# Designing a Minibinder for a Helical Face of a DUF222 Domain-Containing Protein

The target is a DUF222 domain-containing protein from Blastococcus sp. CT_GayMR19; the sequence shown may be one domain of it.

Target sequence: MPELARAITAGAVRLAAATAAWLRLVAEFDDRGGWHGVGINSCAHWLAWQCGMAPVTTREHVRVARALRGLPEIAAAFGTGRLSYAKVRALTRIAAPDCEAALLEFALSATASQTERFCRAWRRADGPCQMVCVRARGPSLRLVPQLGARCDCDR

The binder is a 65-residue minibinder, and it is the first "current lead".

Starting binder sequence: VSSKSRATKALLIEAARRYLANPDPAEVFNAAMREARRSGFSRRAIRTVRRVLALFLFGIDLASQ

Here is the predicted structure of the unmutated complex.
């Protein structure tokens, strides 16, 4: 029984590392615009069609792939299989460079459920940040679309 | 983000560290609430901290009750 438990654990590490490698390819493909084609509206649309995944799943994969480019420590841990995709998915919703190391420290020791709850609690503390992006200081020279354009609320 | 948001996130990080060292959610919750009160959080900020900690430590969203 201990041998089987070790094999399962090692398999989970390999699956996480493989997912990390795949998402690095997705991020590069997205960045280079490789998905463009007749009838294709987005990288996530291409992935759903080409890889047989539900659109909600591919949208989340693209989001995570993009986020990991700005999170080198989390990406490195994911790449070696030390973080499951479930943990990485949750962390990428809230992580920024100034908190990345603390979040990683917690996630490496926590369960995925604990990590998800922590990330939900973090978002609760943060509030709705997109509400301030249209408000450039002083005279607004950029009438950025009200589409929730990214803003200095991310200071 | 406000200075209160940053302070709440700092309390949350400390609560997470304490929980990993001793997984007693009630003790961690109470210690974090004592620290928030000691640090001079306003009544509104205390309600936010309490809600956030309950979500993390107990999985309960007090705002939805």
């Amino acid at each position: 029984m201990p041998e089987l438990a070790r094999a399962i654990t090692a398999g989970a590490v390999r699956l996480a590392a493989a997912t990390a490698a795949w998402l690095r390819l997705v991020a590069e493909f997205d960045d280079r615009g490789g998905w463009h084609g007749v009838g294709i509206n987005s990288c996530a649309h291409w992935l759903a069609w080409q890889c047989g995944m539900a659109p909600v799943t591919t949208r989340e994969h693209v989001r995570v792939a993009r986020a990991l480019r700005g999170l080198p420590e989390i990406a490195a841990a994911f790449g070696t299989g030390r973080l499951s995709y479930a943990k990485v998915r949750a962390l990428t919703r809230i992580a920024a460079p100034d908190c990345e190391a603390a979040l990683l420290e917690f996630a490496l020791s926590a369960t995925a459920s604990q990590t998800e709850r922590f990330c939900r609690a973090w978002r609760r503390a943060d509030g709705p940040c997109q509400m301030v992006c249209v408000r450039a200081r002083g005279p607004s020279l950029r009438l950025v679309p009200q589409l929730g354009a990214r803003c200095d609320c991310d200071r | 983000v406000s200075s209160k948001s940053r302070a709440t996130k700092a309390l949350l990080i400390e609560a997470a560290r304490r929980y990993l060292a001793n997984p007693d959610p009630a003790e961690v919750f109470n210690a974090a609430m004592r620290e928030a009160r000691r640090s001079g959080f306003s009544r509104r900020a205390i309600r936010t901290v309490r809600r956030v900690l309950a979500l993390f430590l107990f999985g309960i969203d007090l705002a939805s009750q």

The structures and effects described here are all computed predictions, plausible but not verified by experiment.

The site on the target is mostly helical. Phe106, Phe118 and Trp122 give it an aromatic, greasy character, with Ala121 and Ala125 alongside. Charged residues surround this patch: Glu105, Asp98 and Asp126 are acidic, while Arg117 and Arg124 are basic. The binder meets it with helix 1, helix 3 and the loop before helix 1. In the starting model, binder Leu12, Ile13, Ala16 and Leu20 line helix 1, and Val52, Leu55 and Phe56 line helix 3. Binder Lys9 pairs with target Asp126, and binder Arg17 with target Glu105.

## 1. p.Leu20Trp

This variant changes one residue near the end of the binder's contacting stretch of helix 1. Predicted binding is essentially unchanged, so Leu20 stays in the current lead. Leu20 rests against target Phe106, Ser109 and Ala110. Trp20 keeps Phe106, gives up the other two and reaches Gln114, in a different pose. Probably the large aromatic ring finds enough new contact to make up for what it loses.

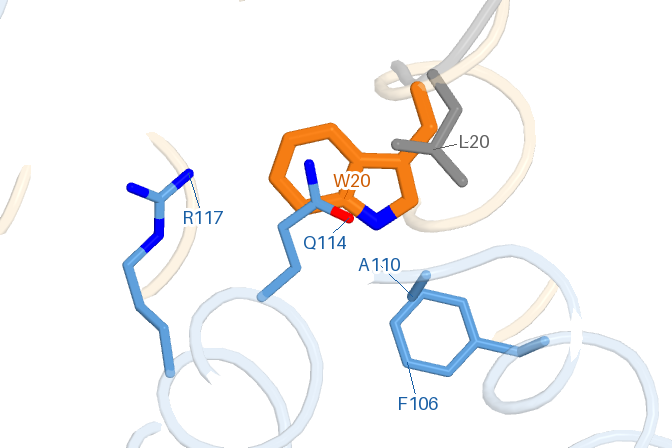
Binder p.Leu20Trp, with the old side chain in gray, the new one in orange and target residues Phe106, Ala110, Gln114 and Arg117 in blue. Dashes in these pictures mark polar contacts in a single prediction; the text follows the consensus of the predictions, so the two can differ.

## 2. p.Leu55Pro

Here the change falls within helix 3. The variant ranks worse than the current lead, which is kept. Leu55 sits against target Arg120 and Ala121; Pro55 touches Arg124 instead, and the pose shifts. Nearby, binder Arg51 loses its contact with Arg124, although Phe56 gains one with Arg117. A likely reason is that proline lacks the backbone N-H a helix normally uses, and so disturbs helix 3.

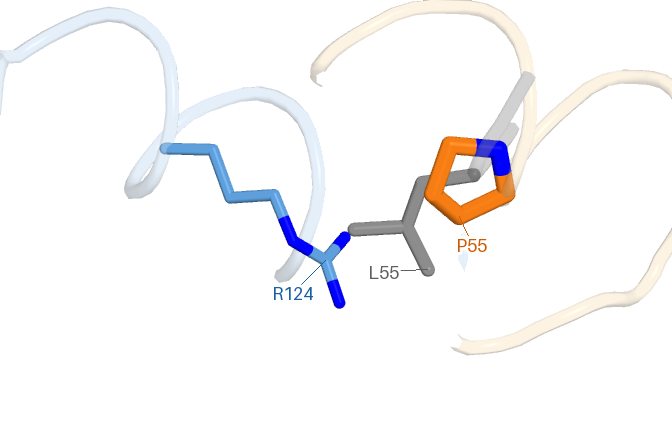
Binder p.Leu55Pro beside target Arg124.

## 3. p.Val1Arg/p.Val52Glu/p.Gly59Ser

Two changes are in loops and one, at position 52, is in helix 3. Predicted affinity decreases greatly, and none of the three is adopted. Val1 and Gly59 make only marginal contact with target Asp126 and Arg117, but Val52 lies against Ala121, Arg124 and Ala125. The model finds no reliable placement for this variant, so its new contacts cannot be read. Glu52 may be a poor fit because it brings a charge to a spot where valine meets two alanines, but the trial does not separate the three changes.

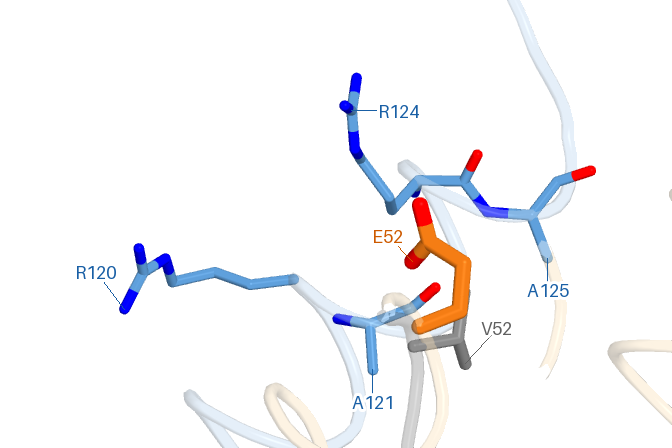
Binder p.Val52Glu, laid onto the earlier design's pose, with target Arg120, Ala121, Arg124 and Ala125.

## 4. p.Val52Leu

The same helix 3 position now receives a slightly larger greasy side chain. Predicted binding is about the same, and Val52 remains. Leu52 touches the same three target residues, Ala121, Arg124 and Ala125. Elsewhere, binder Leu12 loses Trp122 and Arg51 loses its packing on Arg124. The similar result is presumably because both side chains are nonpolar and suit the alanines.

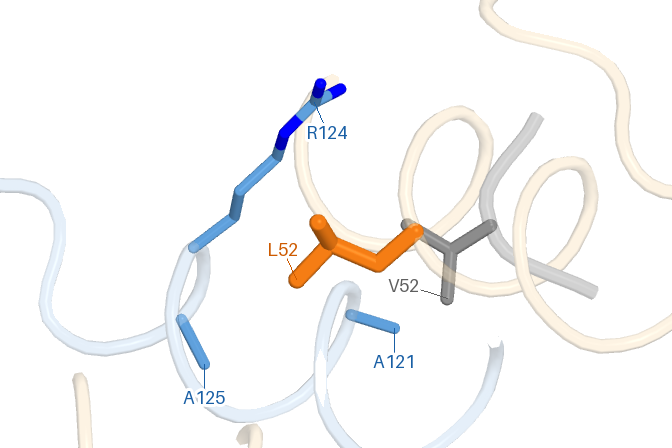
Binder p.Val52Leu with target Ala121, Arg124 and Ala125.

## 5. p.Ser5Leu/p.Leu20Ile/p.Leu57Arg

This variant touches the first loop, helix 1 and helix 3. It ranks worse, and the current lead does not change. The side chain of Ser5 hydrogen-bonds to the backbone of target Ala125; Leu5 cannot, and only grazes Asp98. Ile20 keeps all of Leu20's contacts and adds Gln114, while position 57 is peripheral before and after. As the pose shifts, binder Lys9 swaps its salt bridge from Asp126 to Asp98. The lost Ser5 hydrogen bond may contribute, though the changes were made together.

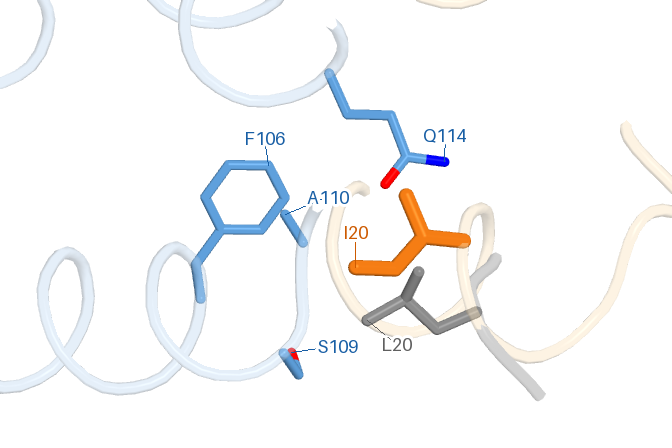
Binder p.Leu20Ile with target Phe106, Ser109, Ala110 and Gln114.

## 6. p.Lys9Met/p.Leu20Pro/p.Arg51Met

Two changes are in helix 1 and one is in helix 3. The modelled interface deteriorates, and the lead keeps its original residues. Lys9 packs on target Trp122 and pairs with Asp126. Met9 gives up that salt bridge but touches Cys99, Leu103, Phe118 and Trp122. Pro20 loses nearly all of Leu20's contacts, and Met51 leaves Arg124 for Ala125 and Cys129. The pose is different, and a proline within helix 1 is a plausible cause, though not an isolated one.

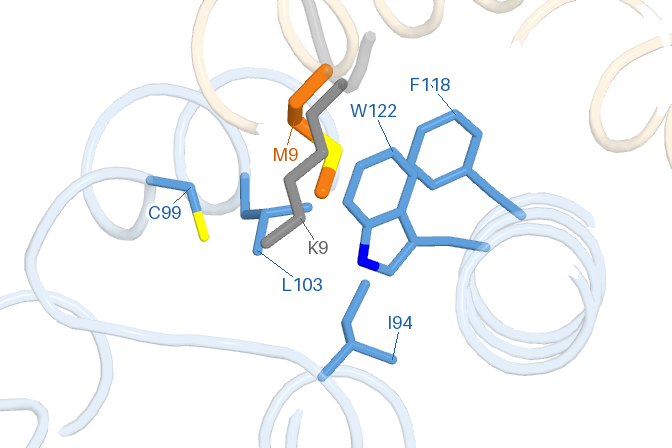
Binder p.Lys9Met with target Ile94, Cys99, Leu103, Phe118 and Trp122.

## 7. p.Leu55Ile

Position 55 in helix 3 is tried again, this time with a branched relative of leucine. The variant and the current lead are predicted to bind about equally well, and Leu55 is retained. Ile55 keeps target Arg120 and Ala121 and adds Arg124, with a shift in pose. The two side chains have the same size and greasy character, which probably explains the tie.

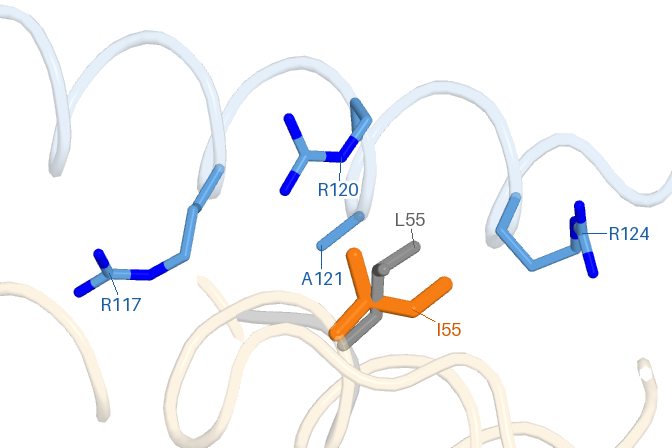
Binder p.Leu55Ile with target Arg117, Arg120, Ala121 and Arg124.

## 8. p.Thr8Arg/p.Ile13Leu/p.Leu20Phe

All three changes lie along helix 1. Predicted binding is greatly reduced, so all three are dropped. The contacts do not show why. Arg8 still packs on target Ala125 and hydrogen-bonds to its backbone; Leu13 keeps Ala102 and Trp122 and adds Phe118; Phe20 keeps Leu20's neighbors and adds Gln114. Even binder Ser5 gains contact with Asp126. It is a useful reminder that a longer list of contacts does not guarantee a better prediction.

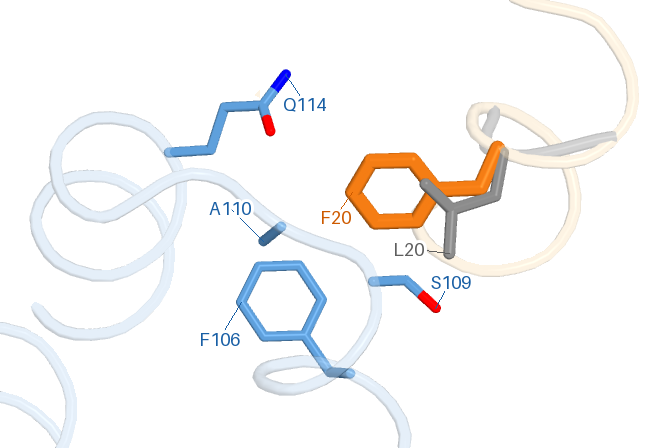
Binder p.Leu20Phe with target Phe106, Ser109, Ala110 and Gln114.

## 9. p.Val1Ile/p.Lys9Trp/p.Arg51Asn

The changes are at the first residue, in helix 1 and in helix 3. Predicted affinity stays about level, and the current lead stands. Trp9 packs on target Cys99 and Trp122 but loses the salt bridge to Asp126. Asn51 trades Arg51's contact with Arg124, where two positive charges sit close together, for a hydrogen bond to the backbone of Ala125. Ile1 makes no lasting contact. In this different pose, the gains and losses may roughly cancel.

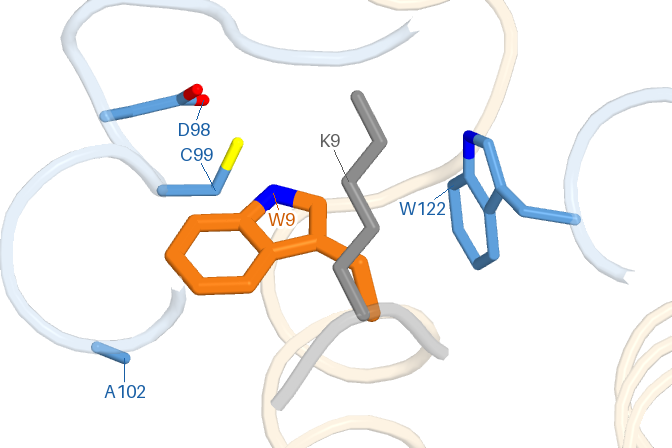
Binder p.Lys9Trp with target Asp98, Cys99, Ala102 and Trp122.

## 10. p.Leu12Tyr/p.Ala16Leu/p.Arg17Tyr

Three helix 1 residues at the heart of the interface change together. The variant ranks far worse, and the lead keeps Leu12, Ala16 and Arg17. Leu12 lies on target Phe118, Ala121 and Trp122, Ala16 fits against Phe106 and Phe118, and Arg17 pairs with Glu105. The new model gives no dependable pose. Two larger side chains and a lost positive charge probably do not suit this tightly used stretch, but their shares cannot be told apart.

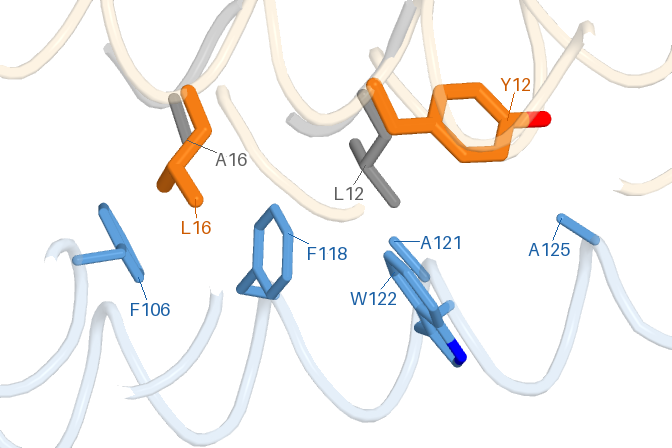
Binder p.Leu12Tyr/p.Ala16Leu, laid onto the earlier design's pose, with target Phe106, Phe118, Ala121, Trp122 and Ala125.

## 11. p.Lys9Asn

Only helix 1 position 9 changes. Predicted binding is improved, and the variant becomes the current lead, carrying Asn9 forward. Asn9 still packs on target Trp122 but loses the salt bridge with Asp126. The pose shifts: binder Lys4 now packs on Trp122 and hydrogen-bonds to its backbone, and Ile13 gains Leu103. Against that, Thr8 loses Ala125, and Leu12 loses Phe118 and Ala121. The new Lys4 contacts may outweigh the lost charge pair.

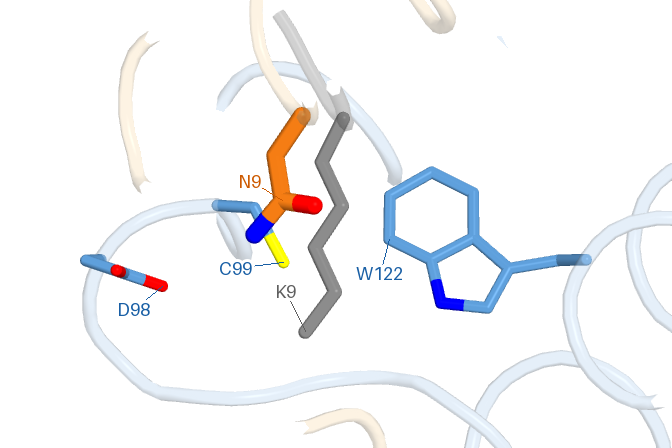
Binder p.Lys9Asn with target Asp98, Cys99 and Trp122.

## 12. p.Ala16Pro/p.Tyr19Trp/p.Leu55His

Two changes are in helix 1 and one in helix 3. The modelled interface deteriorates sharply, and the Asn9 design remains the lead. Ala16 packs on target Phe106 and Phe118, Leu55 on Ala121 and Arg124, and Tyr19 makes only slight contact. No trustworthy pose emerges for the variant. Proline within helix 1 is a likely problem, though the other two changes may share the blame.

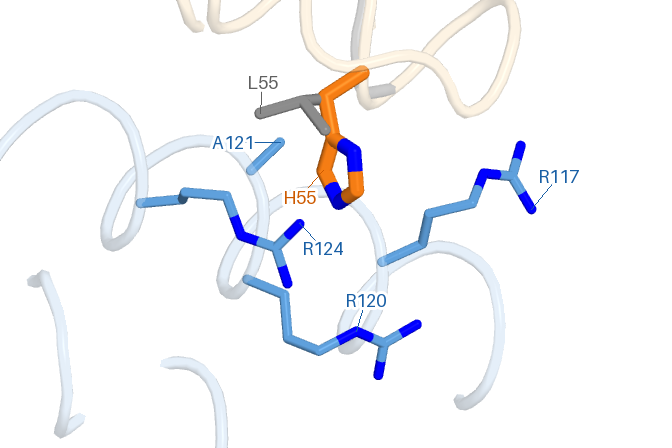
Binder p.Leu55His, laid onto the earlier design's pose, with target Arg117, Arg120, Ala121 and Arg124.

## 13. p.Arg44Lys

This change is in helix 3, at the edge of the interface. Predicted binding is effectively unchanged, and Arg44 stays. Arg44 only brushes target Cys153 and Asp154, and Lys44 holds no lasting contact at all. The pose shifts a little, and binder Leu20 picks up Gln114. Both side chains are positively charged and neither does much here, which fits the result.

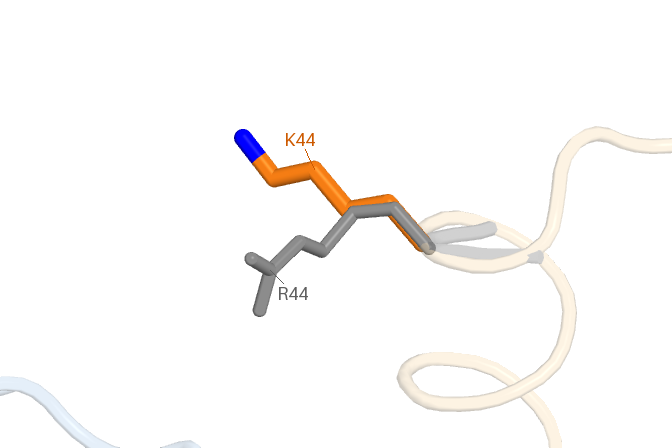
Binder p.Arg44Lys, with no target residue close enough to be drawn.

## 14. p.Leu12Phe/p.Arg51Tyr/p.Phe56Trp

Aromatic side chains enter at one helix 1 position and two helix 3 positions. This variant ranks much worse, and none of it is carried forward. Phe12 keeps target Trp122 and adds Phe118. Tyr51 stays on Arg124 but loses Ala125 and a hydrogen bond to Arg124's backbone. Trp56 keeps its own backbone's hydrogen bond to Arg117 but loses Phe106. Binder Lys4 also loses its hydrogen bond to Trp122. The added bulk may push these neighbors out of place, though no single change can be blamed.

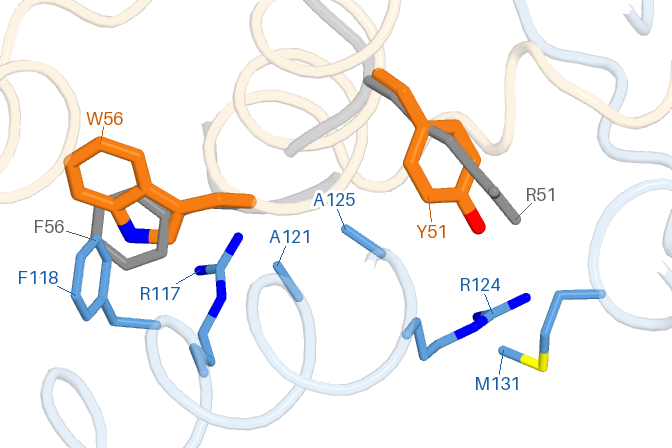
Binder p.Arg51Tyr/p.Phe56Trp with target Arg117, Phe118, Ala121, Arg124, Ala125 and Met131.

## 15. p.Lys4Phe/p.Asn9Lys/p.Thr48Asp

The changes fall in the first loop, helix 1 and helix 3; the second restores the starting lysine. Predicted affinity increases, and all three enter the new current lead. Lys4 had packed on target Trp122 and paired with Asp126. Phe4 gives up that charge pair and packs on Trp122, Ala125 and Asp126. Lys9 now pairs with Asp98 and also touches Cys99 and Trp122, while Asp48 makes no steady contact. Binder Ser2 and Ser3 gain hydrogen bonds to Asp126. An aromatic ring beside Trp122 and a lysine beside an acid both make chemical sense, but the credit belongs to the set.

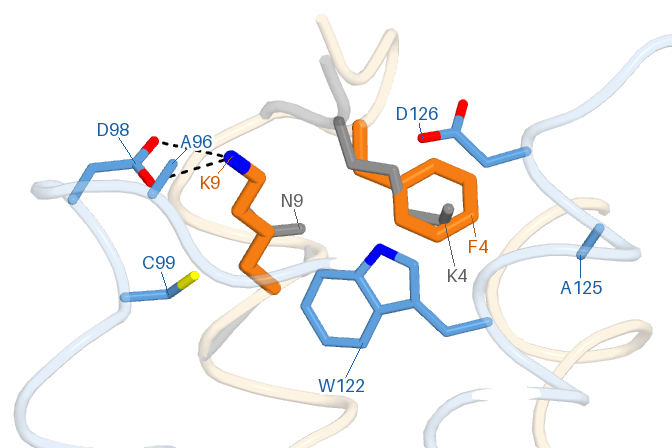
Binder p.Lys4Phe/p.Asn9Lys with target Ala96, Asp98, Cys99, Trp122, Ala125 and Asp126.

## 16. p.Leu12Ile/p.Arg50Glu/p.Ser64Ala

One change is in helix 1, one in helix 3 and one in the final loop. Predicted binding is about the same, and the lead keeps Leu12, Arg50 and Ser64. Ile12 packs on target Phe118 and Trp122 just as Leu12 does. Positions 50 and 64 have no steady contact with the target before or after. The likely reason for the tie is that the one contacting change swaps similar greasy side chains.

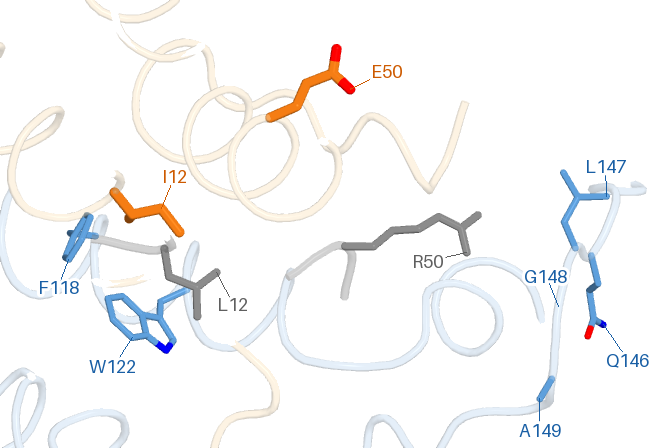
Binder p.Leu12Ile/p.Arg50Glu with target Phe118, Trp122, Gln146, Leu147, Gly148 and Ala149.

## The overall best design

The best design is the lead from trial 15. It differs from the start by p.Lys4Phe/p.Thr48Asp, since position 9 is lysine again, and it ranks far better than the start in the predictions.

Final binder sequence: VSSFSRATKALLIEAARRYLANPDPAEVFNAAMREARRSGFSRRAIRDVRRVLALFLFGIDLASQ

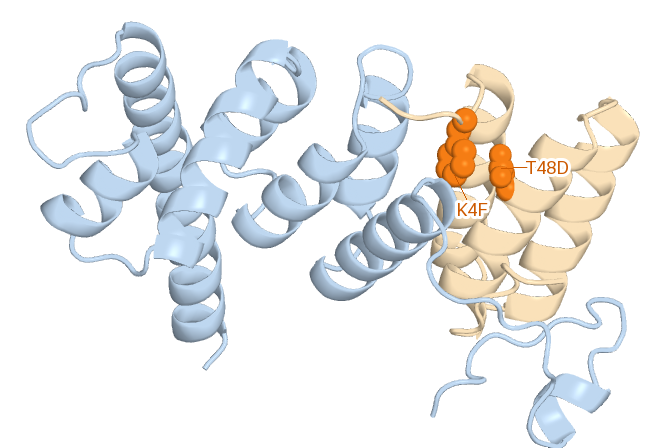
The whole final complex, with the target in pale blue, the binder in pale orange and the side chains that differ from the start as orange spheres.

## What this target wants from a binder

The predictions favor a greasy core facing target Phe106, Phe118 and Trp122. Binder positions 12, 13, 16 and 20 supply it from helix 1, with 52, 55 and 56 from helix 3. Leucine or isoleucine serves at 55, valine or leucine at 52, and leucine or tryptophan at 20. Isoleucine is also tolerated at 12, in a combined variant. Alanine at 16 and phenylalanine at 56 are the safest choices, since their replacements appear only in variants that rank far worse.

Around that core, charge and polarity matter. Arg17 answers target Glu105, and Ser2 and Ser3 reach Asp126. Position 9 depends on its surroundings: asparagine helps in one lead, while lysine returns in a better one with Phe4, where it pairs with Asp98. Phe4 looks promising against Trp122, though its own share of the gain is untested.

What to avoid is clearest at position 55, where proline alone weakens the prediction. Proline at 16 or 20, glutamate at 52 and tyrosine at 12 also appear only in losing variants, but always with other changes, so those cautions are weaker. Finally, contacts are a guide rather than a verdict: one variant kept or gained them at every changed position and still ranked far worse.